# Mutating a minibinder against Arabidopsis methylesterase 10

The target is methylesterase 10 from *Arabidopsis thaliana*.

Target sequence: MTYQKQYQMQTHHMQQQQLHHFVFVHGSCHGAWCWFKLAAKLKLDGHRVTAIDLGGSGVDTRQLHEVRLVSAYLEPLMSFMESLPENEKVVLVGHSYGGIGTSLAMERFPTKVSVGIFLSAYMPHHDSPPAVLIQEYFTRLPEGFAMDCEFTFEEGLEHPPSSVLFGTSFLKEKAYSNCQLEDLELAMALMKPSWLYTKEMGGEDLITKERYGSGKRVFIVCEGDNVVPEEIQKWMISNYEPHEVKRIEEAGHMAMLTKPHELSQLLQEIAAKYN

Starting minibinder: MKTRAERIAEYRELLREVREELAASGDDDFDLDALAKNKNFRYGFLGDPDPDDDDDPLDVLFRIIKKVFRTFYGPDD

Predicted structure:
Amino acid sequence: MTYQKQYQMQTHHMQQQQLHHFVFVHGSCHGAWCWFKLAAKLKLDGHRVTAIDLGGSGVDTRQLHEVRLVSAYLEPLMSFMESLPENEKVVLVGHSYGGIGTSLAMERFPTKVSVGIFLSAYMPHHDSPPAVLIQEYFTRLPEGFAMDCEFTFEEGLEHPPSSVLFGTSFLKEKAYSNCQLEDLELAMALMKPSWLYTKEMGGEDLITKERYGSGKRVFIVCEGDNVVPEEIQKWMISNYEPHEVKRIEEAGHMAMLTKPHELSQLLQEIAAKYN
Amino acid sequence: MKTRAERIAEYRELLREVREELAASGDDDFDLDALAKNKNFRYGFLGDPDPDDDDDPLDVLFRIIKKVFRTFYGPDD
């Protein structure tokens, strides 16, 4: 046996003791592309990484009108989770609105998730329709918050907005305020509108105490987040206490772009603890 | 304690009043329904909002958005 084979066997043995599968769920208007720095770091450390493109997001070819139902939007995530062997567990990470998709996946596949990680993400209470959380988010925002964001109203102003697309000024000043210019330019090239799905998120029993509520949850607070302000993050934590709360200083909204090294270390620590 | 149906009725009356007030202002470019449908409307083109101007169209629209969310999904009371 050569030294290279012995080295590869030792590396394989160490990876088997620490190997995790991270699954990333992006938020509104984004796609799997936003995770690229974090995915590279985690793969370099030997982990499996799956970054989902939700329906009509990233490289998914469906148009907005083809993903009007939340089931079509979440189908790539749900199909992936269903394909996992029953004895396989993943670390499921949701960002921002992606916390809704994360919560629904934990509800449907509770035995396949070792821990749900909410990276400045919507984290609903198991006794409350997710639409109530969406409402709490919007009503807690200050005047002038939306800036040049584009909302559509397919049912008129008599009903909540249907879809959103982030504006260039909103991206510069709020979502990507701590990011390098290259990250902002990439986001402006790749962003697509997304539905809010608020009406469907008003349904009863979308999430339950016995499935979603039985899962391990960790909330990562992103300091300086100008899209999901820290006071709203703290409110969600107090409303439904997770198993742990972690914090990234000076993260901004896009912590996977601003703090990829610190975030990768934190995700590995959480994965090891809730294995 | 107001029911969801009572909140919706109150919201519709508020929306009617806002539309009437805006129509009375004489500003043809300040129409909430047209603004909500205008894909070419750009915040940057119009400049930063005047902090002393409470009638900025985008701020009015966002207040409507917040109110309609609370109407449909907010707590009773």

All structures and binding effects described here are computer predictions, not measurements.

## Round 1: L15K

L15K, in the binder's first helix, comes out far behind the starting design in the prediction. The original leucine rests against target L157 and E158, but with lysine there, the model cannot place the binder with confidence. Although lysine could in principle pair with E158, losing a nonpolar partner for L157 probably matters more. The starting design remains the baseline.

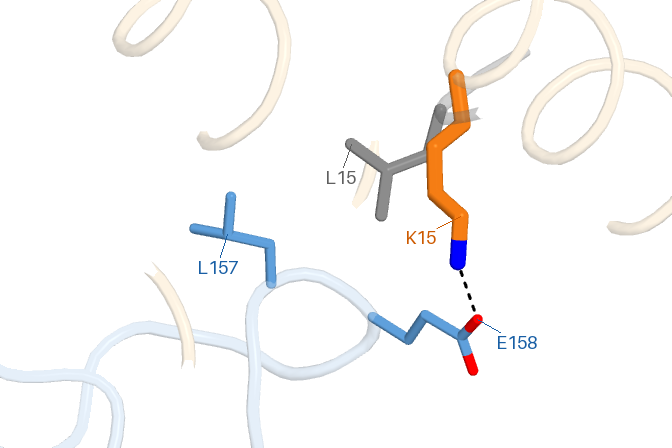
L15K beside target L157 and E158, with the old side chain in gray, the new one in orange and target residues in blue. These views use one predicted model apiece and draw its polar contacts as dashes; a bond that most other predictions lack is treated as absent in the text.

## Round 2: L58Y/Y73H

The helix 4 pair L58Y/Y73H falls far behind and is dropped. In the baseline, binder L58 only grazes target M147, while binder Y73 lies against target A131, Q135 and T198. The variant has no reliable docked position. Histidine may be too short and polar to replace Y73, or tyrosine may fit poorly at 58; this round cannot separate the two.

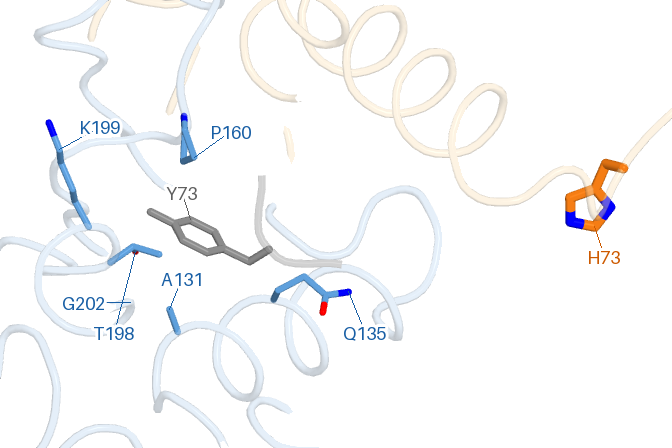
Y73H overlaid on the baseline pose, with target A131, Q135, P160, T198, K199 and G202.

## Round 3: F69D

The prediction puts F69D, also in helix 4, far behind the baseline. The phenylalanine sits in a largely nonpolar patch formed by target I134, Q135, F138, P160, P161 and T198. With aspartate, no convincing complex emerges, likely because the mutation removes a broad ring and puts a charge where water has little access. The binder keeps F69.

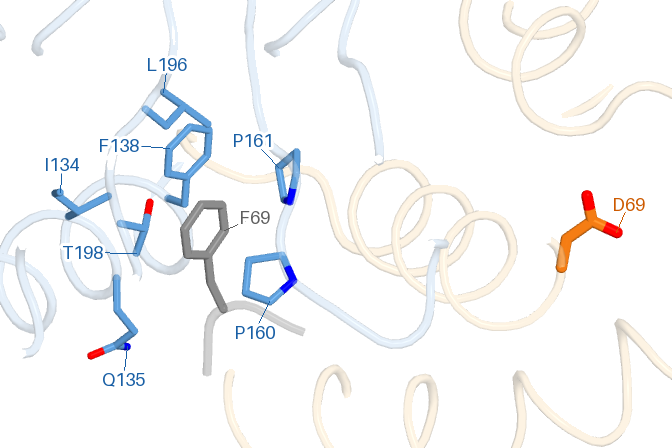
F69D overlaid on the baseline pose, among target I134, Q135, F138, P160, P161, L196 and T198.

## Round 4: L58R

L58R, near the start of helix 4, comes out ahead in the prediction. Where leucine brushes target M147, arginine brushes both M147 and D148. A positive charge near that aspartate may suit the rim of the interface, though the contact is faint and no salt bridge appears. The L58R design becomes the baseline.

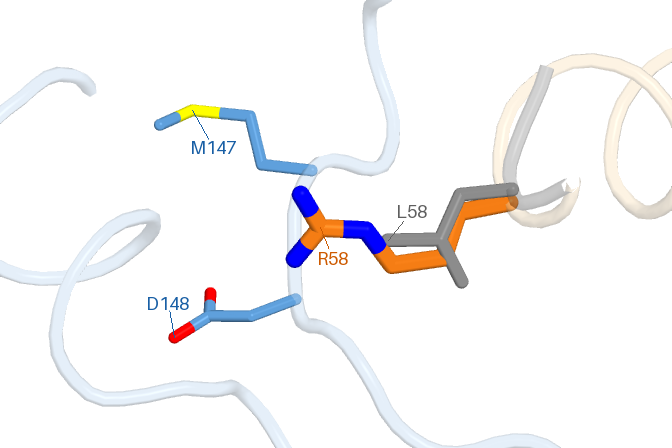
L58R next to target M147 and D148.

## Round 5: I64R

With I64R in helix 4, the design lands far behind. The isoleucine has no stable contact with the target, yet replacing it leaves the binder's placement uncertain. Interface contacts don't explain this. One possibility is that I64 supports the binder's own fold, which a charged side chain would disturb. It stays isoleucine.

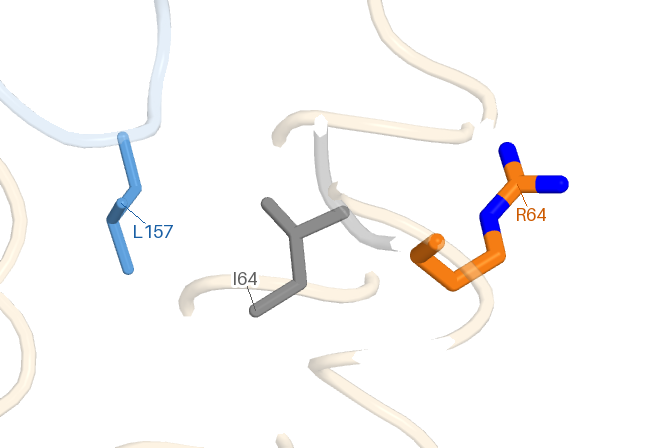
I64R overlaid on the baseline pose, with target L157.

## Round 6: V68L

V68L moves the design ahead in the prediction. At this helix 4 position, valine touches target H159 and P160, whereas leucine keeps only P160.

The new contacts turn up elsewhere: binder F30 and L35 meet target L157, and binder L32 meets target F153. Meanwhile, binder L61 leaves target F153, and binder I65 leaves target F138. The longer side chain may adjust how the binder sits, bringing helix 2 and the loop before it onto nonpolar surface. V68L joins L58R in the baseline.

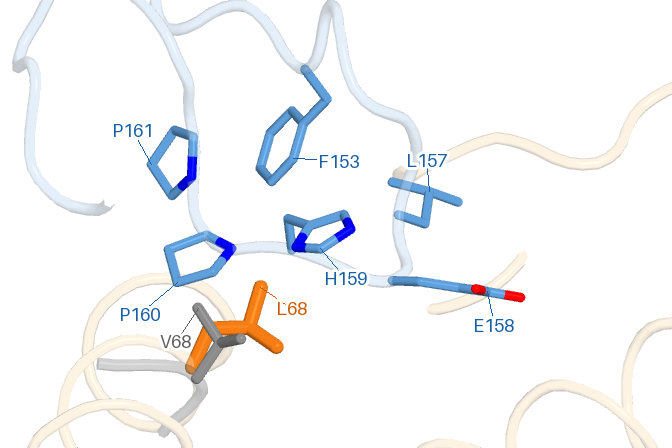
V68L with target F153, L157, E158, H159, P160 and P161.

## Round 7: Y43R

Y43R, in helix 3, finishes far behind and is discarded. In this background, neither tyrosine nor arginine holds a lasting contact with the target. Binder F62 does lose touch with target F151, which hints at an indirect effect on packing, but the contacts offer no direct explanation for so large a drop.

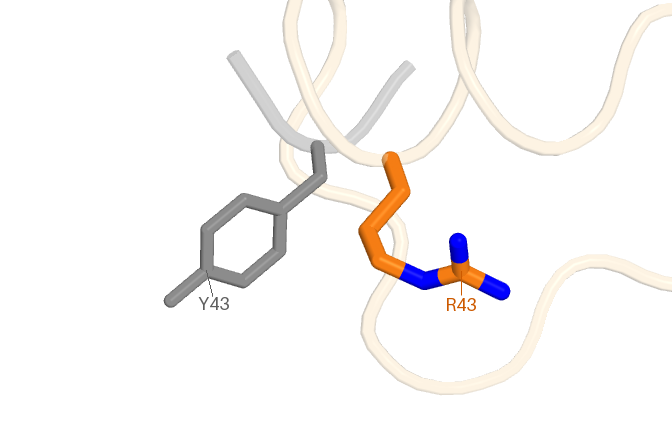
Y43R, with no target residue near enough to show.

## Round 8: G44R/L61G

Together, G44R in helix 3 and L61G in helix 4 come out ahead in the prediction. Neither position steadily engages the target before or after the change. Farther away, binder Y73 gains a hydrogen bond and packing with target H159, while binder Y11 stops leaning on target E158.

A small rearrangement that favors the tyrosine–histidine pairing could account for the gain, but neither mutation can be credited alone. Both are carried into the baseline.

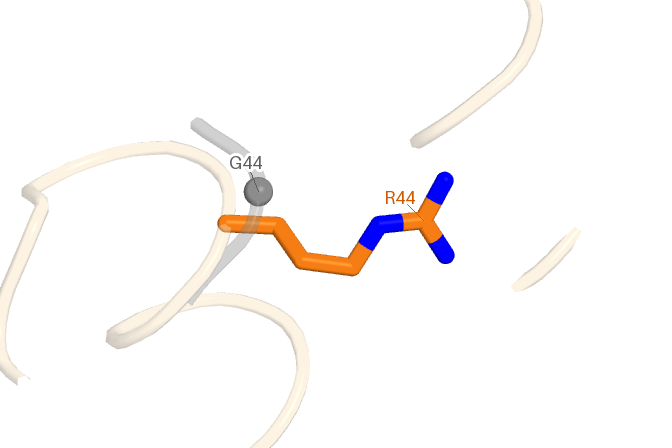
G44R, with no target residue within drawing range.

## Round 9: F62Y

F62Y adds just a hydroxyl to a helix 4 ring, and the design falls far behind. The phenylalanine nestles among target F138, L141, F145, A146 and F151, whereas the tyrosine variant cannot be docked with confidence. This oily pocket probably offers the hydroxyl too little room or no hydrogen-bond partner. The baseline keeps F62.

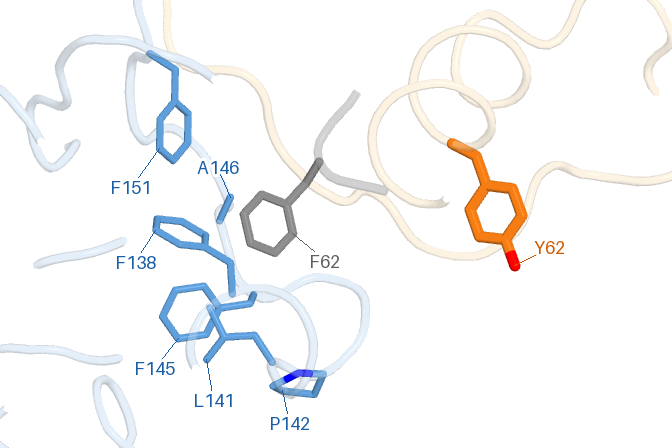
F62Y overlaid on the baseline pose, among target F138, L141, P142, F145, A146 and F151.

## Round 10: K66R/L68W

The prediction places K66R/L68W, both in helix 4, far behind the baseline. Binder R66 preserves the lysine's hydrogen bond to the backbone of target L141 and adds a salt bridge to E143, but gives up packing against F138 and T139. Binder W68 reaches target H159 as well as P160.

Elsewhere, binder L32, F69 and F72 lose their contacts with target L157, P160 and E158, respectively. Tryptophan may wedge the surfaces apart, or the lysine's packing may be missed. Either way, the new salt bridge does not rescue the pair, and both mutations are dropped.

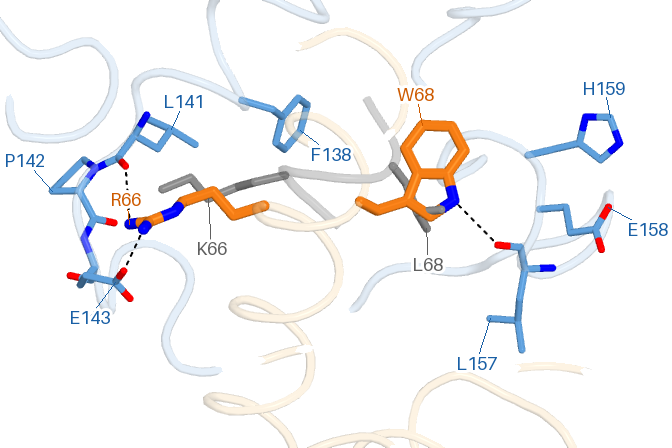
K66R/L68W with target F138, L141, P142, E143, L157, E158 and H159.

## Round 11: F30I

F30I, in the loop before helix 2, comes out about level with the baseline. Phenylalanine lies against target L157, while isoleucine only skims it. Binder L15, L32 and L35 also cover that leucine, which may make the ring dispensable. The baseline retains F30.

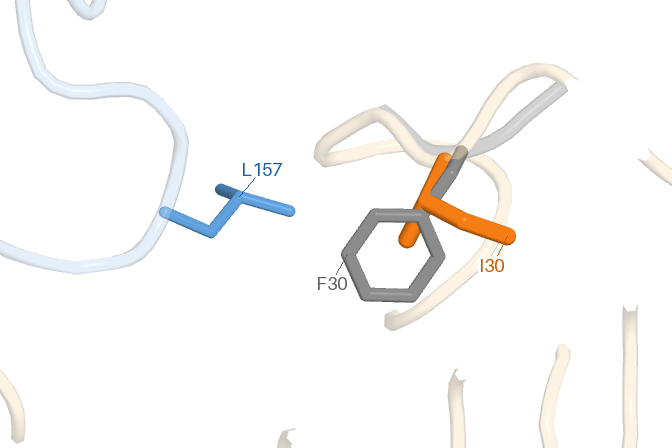
F30I beside target L157.

## Round 12: Y11R/L68V

Combining Y11R in helix 1 with the reversal L68V in helix 4 leaves the design far behind. In the baseline, binder Y11 hydrogen-bonds to the backbone of target L157, and binder L68 touches target P160. The variant yields no trustworthy arrangement of the two proteins.

Valine at 68 allows docking in the earlier designs, so suspicion falls on Y11R. However, the background has changed, and Y11R is not tested alone. Neither mutation is kept.

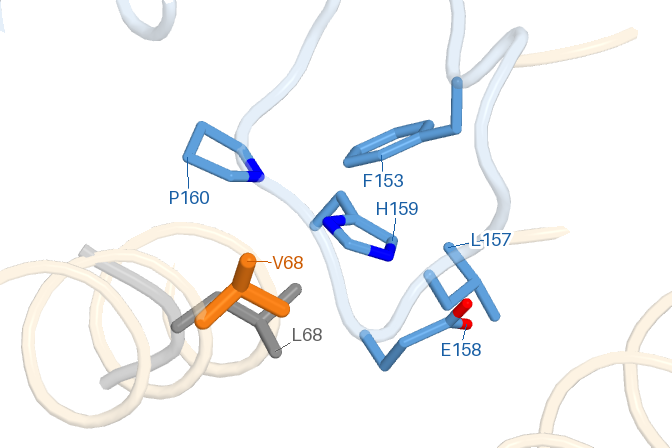
L68V overlaid on the baseline pose, with target F153, L157, E158, H159 and P160.

## Round 13: F72R

F72R, toward the end of helix 4, trails far behind in the prediction. The phenylalanine lies across target E158, H159 and P160, and with arginine the model no longer settles on a bound position. Despite its glutamate, this loop seems to prefer a flat ring over a positive charge. Binder F72 stays.

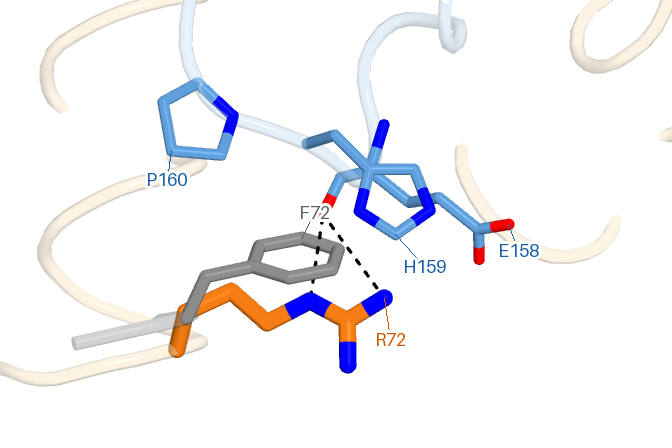
F72R overlaid on the baseline pose, with target E158, H159 and P160.

## Round 14: A36V

A36V in helix 2 roughly ties with the baseline and is not adopted. Neither side chain makes persistent contact with the target here, which may be why the extra bulk is tolerated. Binder L32 loses its contact with target L157 at little apparent cost.

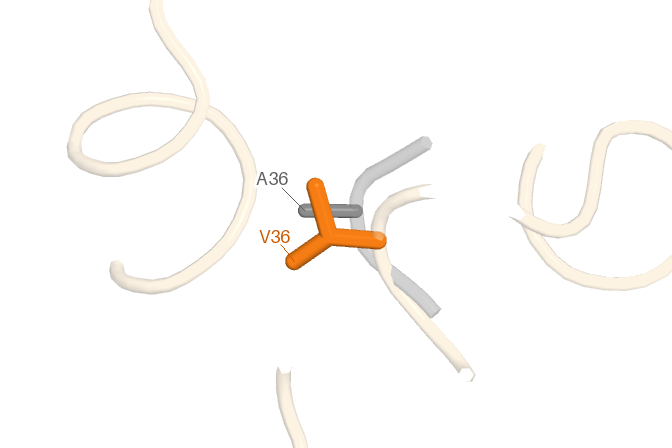
A36V, with no target residue close enough to appear.

## Round 15: D59L

D59L, early in helix 4, comes out far behind and is set aside. Aspartate lightly touches target G144, whereas leucine settles against E143 and the binder shifts. Binder Y11, F41 and I65 gain contacts with target E158, F153 and F138, respectively, while binder L15, F30 and L32 lose theirs with target E158, L157 and F153. The shifted fit appears to be a poor trade, though the aspartate may also help stabilize the start of its helix.

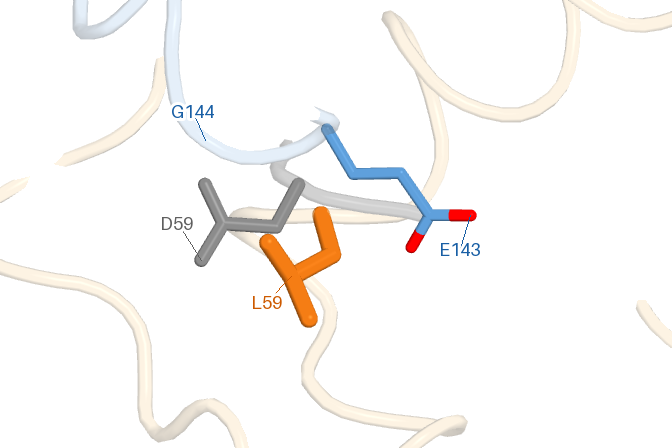
D59L beside target E143 and G144.

## The final design: G44R/L58R/L61G/V68L

The best design is the baseline set in round 8, which comes out far ahead of the start and has a confidently predicted interface.

Final sequence: MKTRAERIAEYRELLREVREELAASGDDDFDLDALAKNKNFRYRFLGDPDPDDDDDPRDVGFRIIKKLFRTFYGPDD

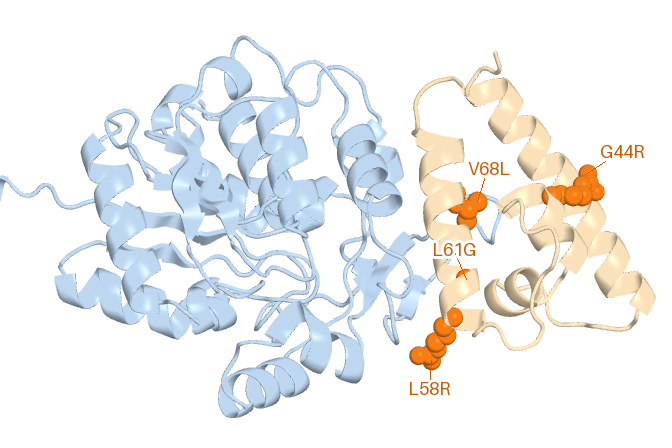
The final complex, with the target in pale blue, the binder in pale orange and side chains that differ from the start as orange spheres.

## What this target wants from a binder

The predictions favor a largely nonpolar face on binder helix 4. Phenylalanine suits position 62 in the pocket around target F145, position 69 between target F138 and P160, and position 72 across the target's E158–P160 loop. Binder I65 adds packing on target F151, F153 and P161, and leucine does better than valine at 68.

Polar contacts supplement this face: binder K66 and Y11 hydrogen-bond to the target backbone, and binder Y73 to target H159. Each is mutated only as part of a pair, so its individual worth is uncertain. Nonpolar binder residues at 15, 30, 32 and 35 surround target L157, with position 30 accepting isoleucine about as well as phenylalanine. At the rim, arginine is favored over leucine at 58, near target D148.

The predictions disfavor the charged replacements tried at binder positions 15, 69 and 72, and even an added hydroxyl at 62. Tryptophan at 68 is suspect, though not tested alone. Y43R, D59L and I64R also fare badly, so a position with little target contact is not necessarily free to change.